The target was a GyrI-like small molecule binding domain-containing protein from Comamonadaceae.

Target sequence (residues cited without a prefix): MGRPPAKSVPMACLTIGHYDYLMPAAKAIKVAELMQDAFNCTRSFGDHDYVYEVQPEQPRVSFSLVRPNQVRMPDAEPTRQPAKPRLLK

Starting antibody Fv (heavy chain H: and light chain L:, each numbered sequentially): VH: EVQLVESGGGVVQPGRSLRLSCAASGFTFSDYGIHWVRQAPGKGLEWVAVIMYDGDDKYYADSVKGRFTISRDNSKSTLYLQMNNLRAEDTAVYYCARLGYPGSFTLSELSRYSAYWGQGTLVTVSS VL: QSVLTQPPSVSAAPGQKVTISCSGSSSIFDSPGISWYQQLPGTAPKLLIYDNNKRPSGIPDRFSGSKSGTSATLGITGLQTGDEADYYCGTVDYNNMSAVFGGGTKLTVL

A model of the two together, with the target as the first chain:
């Protein structure tokens, strides 16, 4: 620990689909609650416009509280890779 | 169905210690953080402490930090509050309560939120 | 500061409607939603409303909840003498991993 830690907030791992996001627990809860009203859908081109087909399964969202000792920050440069763009289906 | 039953309250002198217990049943105790909430006679509800589902993370109100220790034994489905150096202002009915979401959940589980309170145990701190 | 504010008392006649307000900072009201608890004299608090407007099983629909901005409201219609109790709003503050409660509102049914 190279310097005193700043005042920390509780953290969580929020999973949406196949991606994990580390964020403040309060914000993760808010996103999870908002996703209760969401529908999975697929977009396709119909006769003359896009059609959004609602899927029967609820969106895959999960939440886990994360302890500070489970978090590893990058040293000098971020180690996380850029997010890949999601292709439309 | 869901039950929380507190015990261990009583009359003690200032500066003494007391240990409260809360026996839980009717739900998976190890999935939830559990809170202690107290209510002084004729007053409102005051949050005291919480312990997270795994027992590692604990949070306290400023008024009890350094004097009270929350703990849990998941194998016995039991929550504890060790109260040291008691003061007159600690006089209250102490409730254990399940108030928040579980420590981890999926979206489908989120709609099953519910809050449950025990019946309380009275702690009186007087000389 | 995460204090929730309620009026200290409200009253209404049997059969009437009453509302009880709860206000606080935006950080408290953003998420999770507000819960409402009934405390009959000499008893533990009992959940009436969670997530702003949802009723747990066994709570009659004459109890309702709503939230707008930084204010939440408990509504009680068809008042009965058995509704005479203290009512608390509350929520979990995930910024501080604590529970917060309003000061309570004493309902008198006259």
């Amino acid at each position: 620990m190279g310097r005193p830690p700043a005042k920390s907030v509780p953290m969580a791992c929020l999973t949406i689909g196949h991606y994990d996001y580390l964020m403040p627990a309060a914000k993760a809860i808010k996103v999870a609650e908002l996703m209760q009203d969401a529908f999975n859908c697929t977009r396709s081109f119909g006769d003359h416009d896009y059609v959004y087909e609602v899927q029967p399964e609820q969106p895959r969202v999960s939440f886990s509280l994360v302890r500070p000792n489970q978090v590893r920050m990058p040293d000098a440069e971020p180690t996380r890779q850029p997010a890949k763009p999601r292709l439309l289906k | 169905e869901v039950q929380l039953v507190e015990s261990g309250g009583g009359v003690v002198q200032p500066g003494r210690s007391l240990r409260l217990s809360c026996a839980a049943s009717g739900f998976t105790f190890s999935d939830y953080g559990i809170h202690w909430v107290r209510q002084a006679p004729g007053k409102g509800l005051e949050w005291v402490a919480v312990i997270m589902y795994d027992g590692d993370d604990k949070y306290y109100a400023d008024s009890v930090k350094g004097r009270f220790t929350i703990s849990r034994d998941n194998s016995k489905s039991t929550l504890y509050l060790q109260m040291n150096n008691l003061r007159a202002e600690d006089t209250a009915v102490y409730y254990c309560a399940r108030l928040g979401y579980p420590g981890s959940f999926t979206l489908s589980e989120l709609s099953r939120y519910s809050a449950y309170w025990g019946q309380g145990t009275l702690v009186t701190v007087s000389s | 500061q995460s204090v929730l504010t309620q009026p200290p008392s409200v009253s209404a006649a049997p059969g009437q409607k009453v509302t009880i307000s709860c206000s606080g900072s935006s950080s408290i009201f953003d998420s999770p939603g507000i819960s409402w608890y009934q405390q009959l004299p000499g008893t533990a608090p009992k959940l009436l409303i969670y997530d702003n407007n949802k009723r747990p099983s066994g709570i009659p629909d004459r109890f309702s909840g709503s939230k707008s901005g930084t204010s939440a409201t408990l509504g009680i219609t068809g008042l009965q003498t058995g509704d005479e109790a203290d009512y608390y709003c509350g929520t979990v503050d995930y910024n501080n991993m604590s529970a917060v409660f309003g000061g309570g509102t004493k309902l008198t049914v006259l």

All structures and binding effects described here were computed, and none was measured.

In round 1, H:D54->P and L:Y94->V left the binder less sticky toward the target in the model. In CDR-H2, H:D54 had formed a salt bridge with R67; proline packed on L65 instead, and H:D56 also lost its bridge to R67. In CDR-L3, valine kept the tyrosine's contacts with A26 and I29 and added A25. The lost charge pairing may have mattered in this pose. The starting design remained the reference.

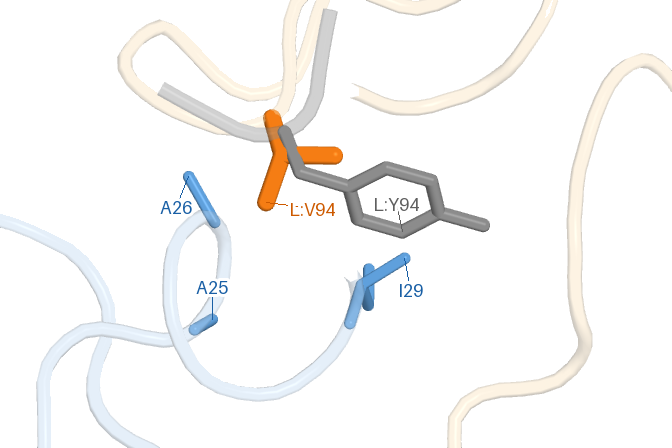
L:Y94->V beside target A25, A26 and I29, with the old side chain gray, the new one orange and target residues blue. The close-ups each come from a single predicted structure, whose polar contacts are dashed; the description keeps to bonds found in a majority of the models.

Round 2 combined H:S111->R and L:D51->N, for a predicted gain in affinity. In CDR-H3, serine had only grazed Q36, whereas arginine hydrogen-bonded to Q58 and the backbones of Q36 and A38. In CDR-L2, aspartate had sat near the like-charged E33; asparagine packed on it and hydrogen-bonded to its backbone and to Q36. L:G33, L:Y50 and L:K54 gained contacts, although L:S31 and L:M97 lost some. Trading repulsion for hydrogen bonds plausibly helped, but neither substitution was tested alone. Both were carried into the new reference.

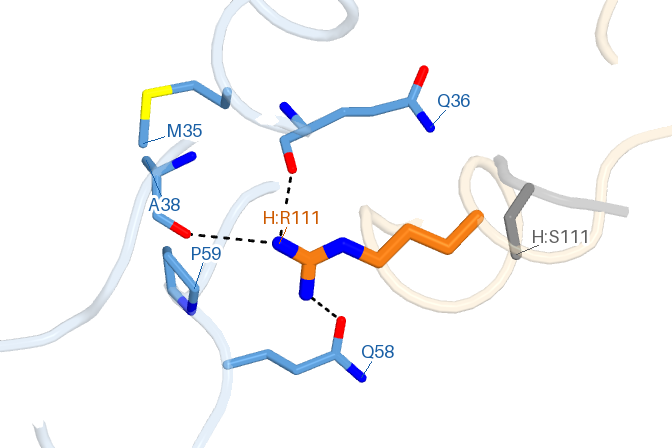
H:S111->R with target Q36, A38 and Q58.

In round 3, the affinity of the L:Y50->R and L:N51->H variant was estimated to be lower than that of the reference. The framework tyrosine had hydrogen-bonded to Q36, and the asparagine to Q36 and the E33 backbone. Both replacements scarcely reached the target, suggesting that polar groups here needed precise placement.

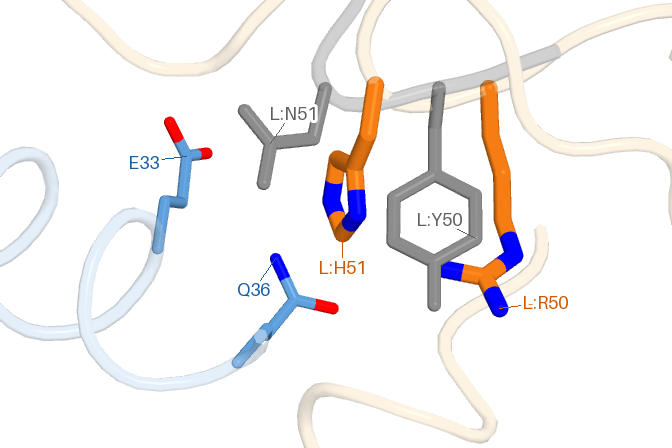
L:Y50->R and L:N51->H near target E33 and Q36.

The round 4 variant, H:S104->V with L:K54->E, performed far worse than the reference in the prediction. Valine packed on S64 as serine had. L:K54 had packed on Q36 and formed a salt bridge with D37, but glutamate held no stable contact, and H:R111 lost its hydrogen bonds. Reversing the charge beside an acidic residue was the likelier cause.

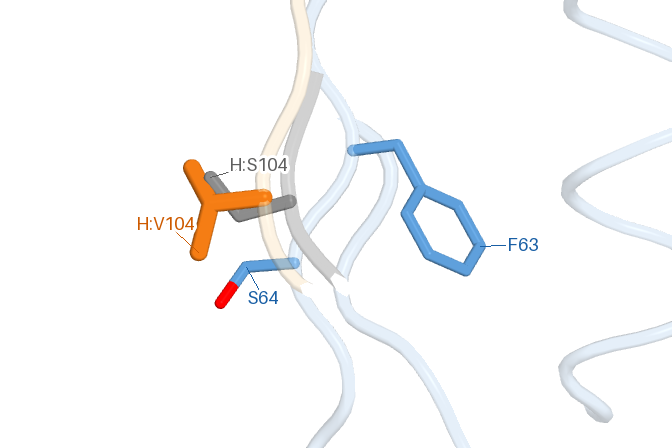
H:S104->V beside target F63 and S64.

Predicted binding after H:S104->T and H:F105->L, in round 5, was reduced. Threonine hydrogen-bonded to S64, where serine had packed. Leucine preserved the backbone pairing and packing with F63 but lost phenylalanine's contact with A32. The smaller side chain may have underfilled the space between the target's helix and strand.

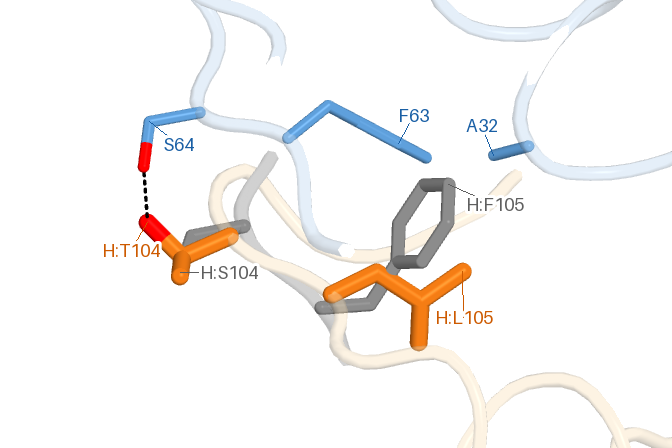
H:F105->L and H:S104->T with target A32, F63 and S64.

With H:L110->W and L:Y94->V in round 6, computed binding deteriorated sharply. H:L110 had packed on A32, E33 and Q36, and L:Y94 on A26 and I29, but the variant could not be placed reliably. Since the valine had allowed a pose in round 1, crowding by tryptophan was a reasonable suspicion.

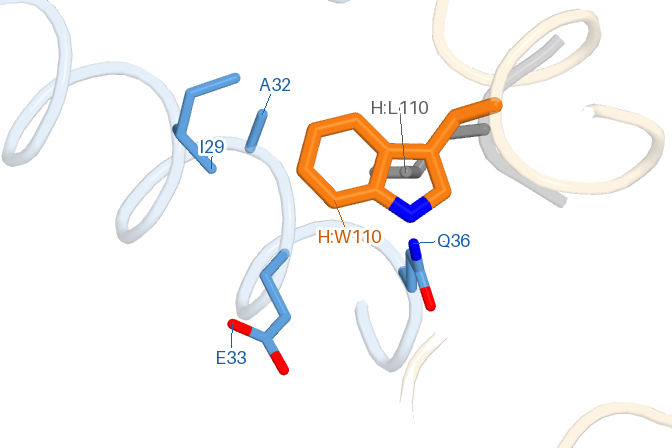
H:L110->W with target A32, E33 and Q36.

In round 7, H:F105->R and H:L107->I made the modelled binder much less sticky. The original residues had paired backbones with F63 and V61, respectively, while packing on A32 and F63, and on M35, Q36, P59 and V61. No dependable pose emerged. A charge in a nonpolar site or branching near the backbone could each have disrupted this arrangement.

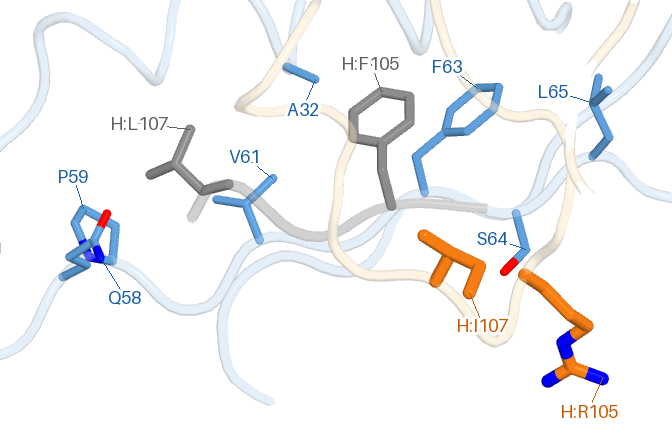
H:F105->R and H:L107->I near target A32, V61 and F63, with the variant laid onto the earlier design's pose.

Round 8 paired H:F105->L with L:N51->G, for a large predicted loss in affinity. Leucine again held F63 and lost A32, while glycine gave up the asparagine's contacts with E33 and Q36. The drop exceeded that of round 5, hinting that the missing amide added to the cost.

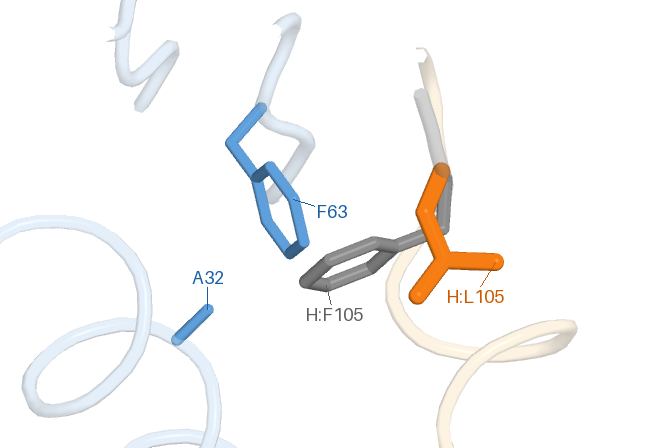
H:F105->L with target A32 and F63.

In round 9, affinity with H:D54->S and H:S108->G was estimated to be close to that of the reference, which was retained. H:D54 by then only brushed R67, and serine made no lasting contact. At H:108, serine and glycine alike lay at the fringe of Q58. Both positions appeared peripheral in this pose.

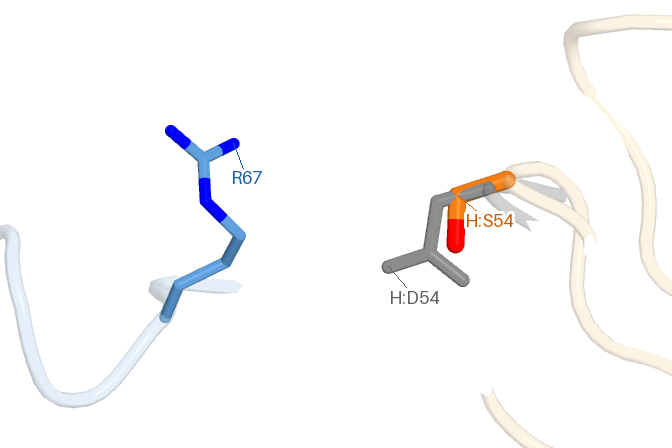
H:D54->S near target R67.

The round 10 variant, L:N51->F with L:N95->L, was predicted to perform far worse than the reference. Phenylalanine packed on E33 and Q36 but could not make the asparagine's hydrogen bonds, and H:Y101 and H:F105 lost packing on the same helix. L:N95 had skimmed P10 and A26, and leucine skimmed only A26. The pattern suggested that bulk could not replace the amide at L:51.

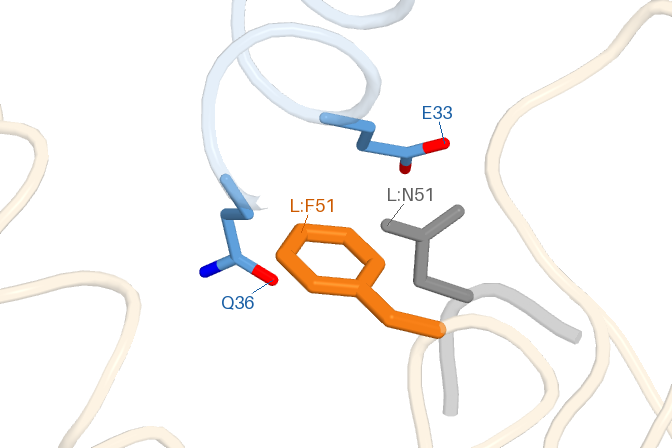
L:N51->F with target E33 and Q36.

Computed binding after H:Y53->H and L:N95->I, in round 11, was essentially unchanged, and neither was kept. Histidine lost the tyrosine's packing on L65, while isoleucine turned a glancing contact with A26 into packing. The effects may have been small or may have cancelled.

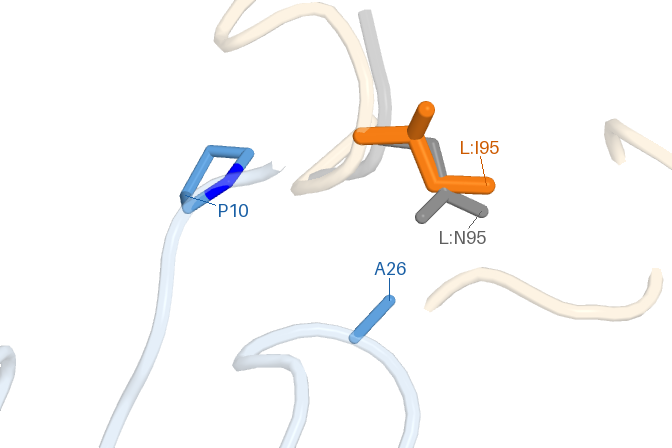
L:N95->I near target P10 and A26.

With H:T106->Y and L:Y94->W in round 12, predicted binding fell steeply. Tyrosine packed on S62, which threonine had hardly reached, and tryptophan added F63 and L65 to the contacts with A26 and I29. However, H:R111, L:Y50 and L:N51 lost hydrogen bonds. The added bulk may have shifted the binder away from those partners.

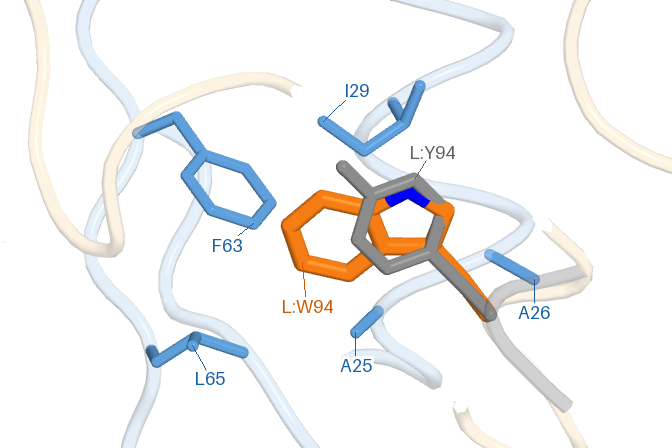
L:Y94->W among target A26, I29, F63 and L65.

In round 13, H:R111->K and L:N96->W rendered the binder stickier in the model. Lysine packed on Q36 and Q58 without arginine's hydrogen bonds, and H:S108 gained a bond to Q58. In CDR-L3, asparagine had only grazed K7, whereas tryptophan packed on R3, P4 and P5. Aromatic rings pack well against proline, so this new patch could explain the gain, although it was not isolated. The variant became the reference.

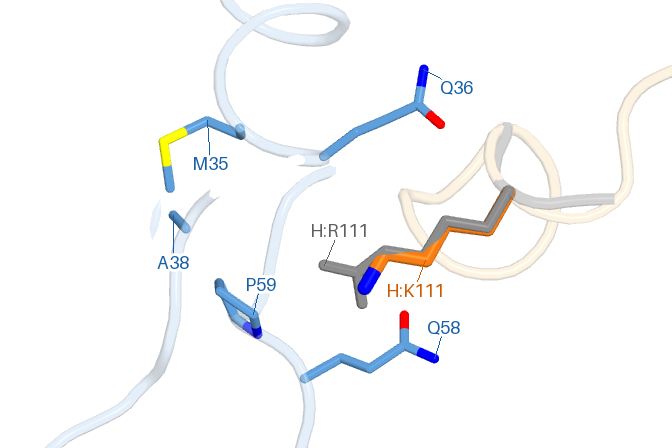
H:R111->K with target Q36, A38 and Q58.

Round 14 introduced H:Y101->W and L:Y94->N, with a large computed loss in affinity. H:Y101 had packed on I29 and E33 and hydrogen-bonded to E33, while L:Y94 had covered A26 and I29. The variant's pose was too uncertain to show which replacement was responsible.

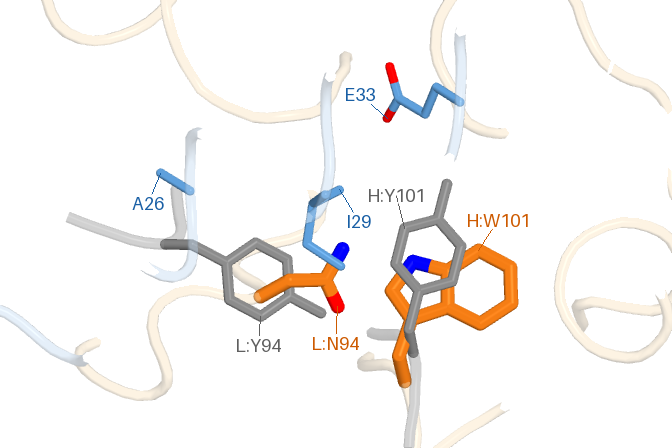
H:Y101->W and L:Y94->N near target A26, I29 and E33.

In round 15, affinity with H:T106->R and L:G33->L was estimated to be far below that of the reference. Arginine, like threonine, made only slight contact with V61 and S62. In CDR-L1, leucine packed on I29 and E33 in place of glycine's backbone hydrogen bond to E33. H:Y101 lost its hold on E33 and H:F105 on A32, suggesting that the new side chain crowded its neighbors.

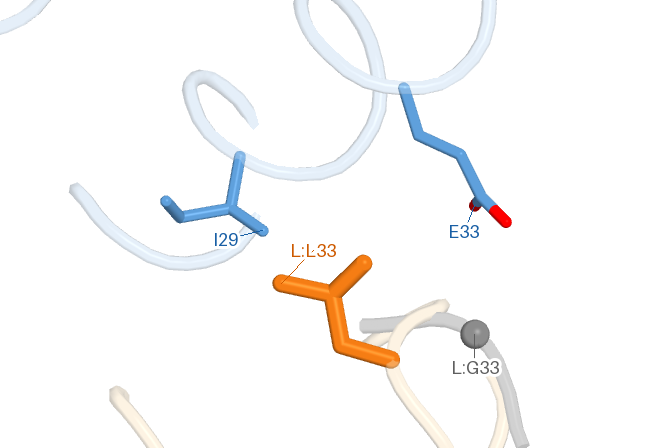
L:G33->L against target I29 and E33.

The round 16 variant, H:L110->S with H:K111->I, fared much worse than the reference in the calculation. Leucine's packing on A32, E33 and Q36 vanished, as did lysine's on Q36 and Q58, and neighboring contacts were lost too. The shorter side chains apparently could not reach the target.

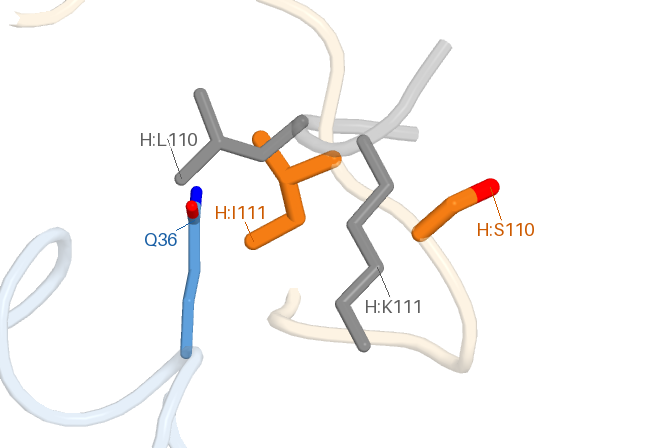
H:L110->S and H:K111->I near target Q36, with the old binder laid onto the new pose.

The best design overall came from round 13 and carried H:S111->K, L:D51->N and L:N96->W. It was predicted to bind far better than the starting design, with a confidently modelled interface.

Final sequence: VH: EVQLVESGGGVVQPGRSLRLSCAASGFTFSDYGIHWVRQAPGKGLEWVAVIMYDGDDKYYADSVKGRFTISRDNSKSTLYLQMNNLRAEDTAVYYCARLGYPGSFTLSELKRYSAYWGQGTLVTVSS VL: QSVLTQPPSVSAAPGQKVTISCSGSSSIFDSPGISWYQQLPGTAPKLLIYNNNKRPSGIPDRFSGSKSGTSATLGITGLQTGDEADYYCGTVDYNWMSAVFGGGTKLTVL

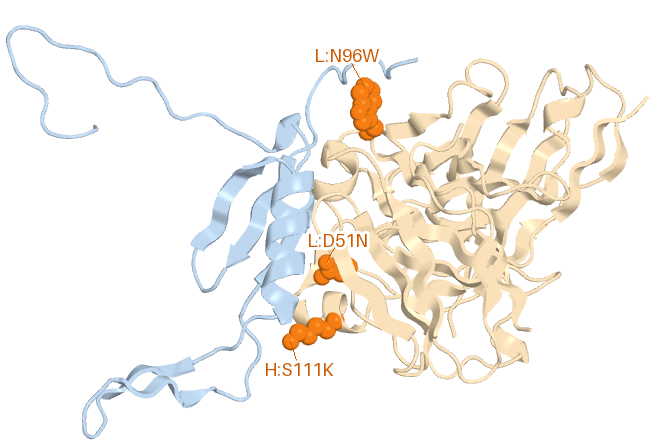
The final complex, with the target pale blue, the binder pale orange and side chains that differ from the start as orange spheres.

The predictions favored a CDR-H3 that paired its backbone with the target's V61, F63 and L65 while packing against the adjacent helix. This meant phenylalanine at H:105, leucines at H:107 and H:110, tyrosine at H:101 to bond with E33, and a long basic residue at H:111 near Q36 and Q58. On the light chain, they favored glycine at L:33 and asparagine at L:51 against E33, tyrosine at L:50 for Q36, and lysine at L:54 opposite D37. Tyrosine at L:94 covered A26 and I29, and tryptophan at L:96 reached R3, P4 and P5.

The predictions disfavored acidic residues facing E33 or D37, extra bulk at L:33, L:51, L:94 or H:110, and smaller side chains at H:105 or H:110. Because substitutions always came in pairs, these preferences for individual positions remained inferences.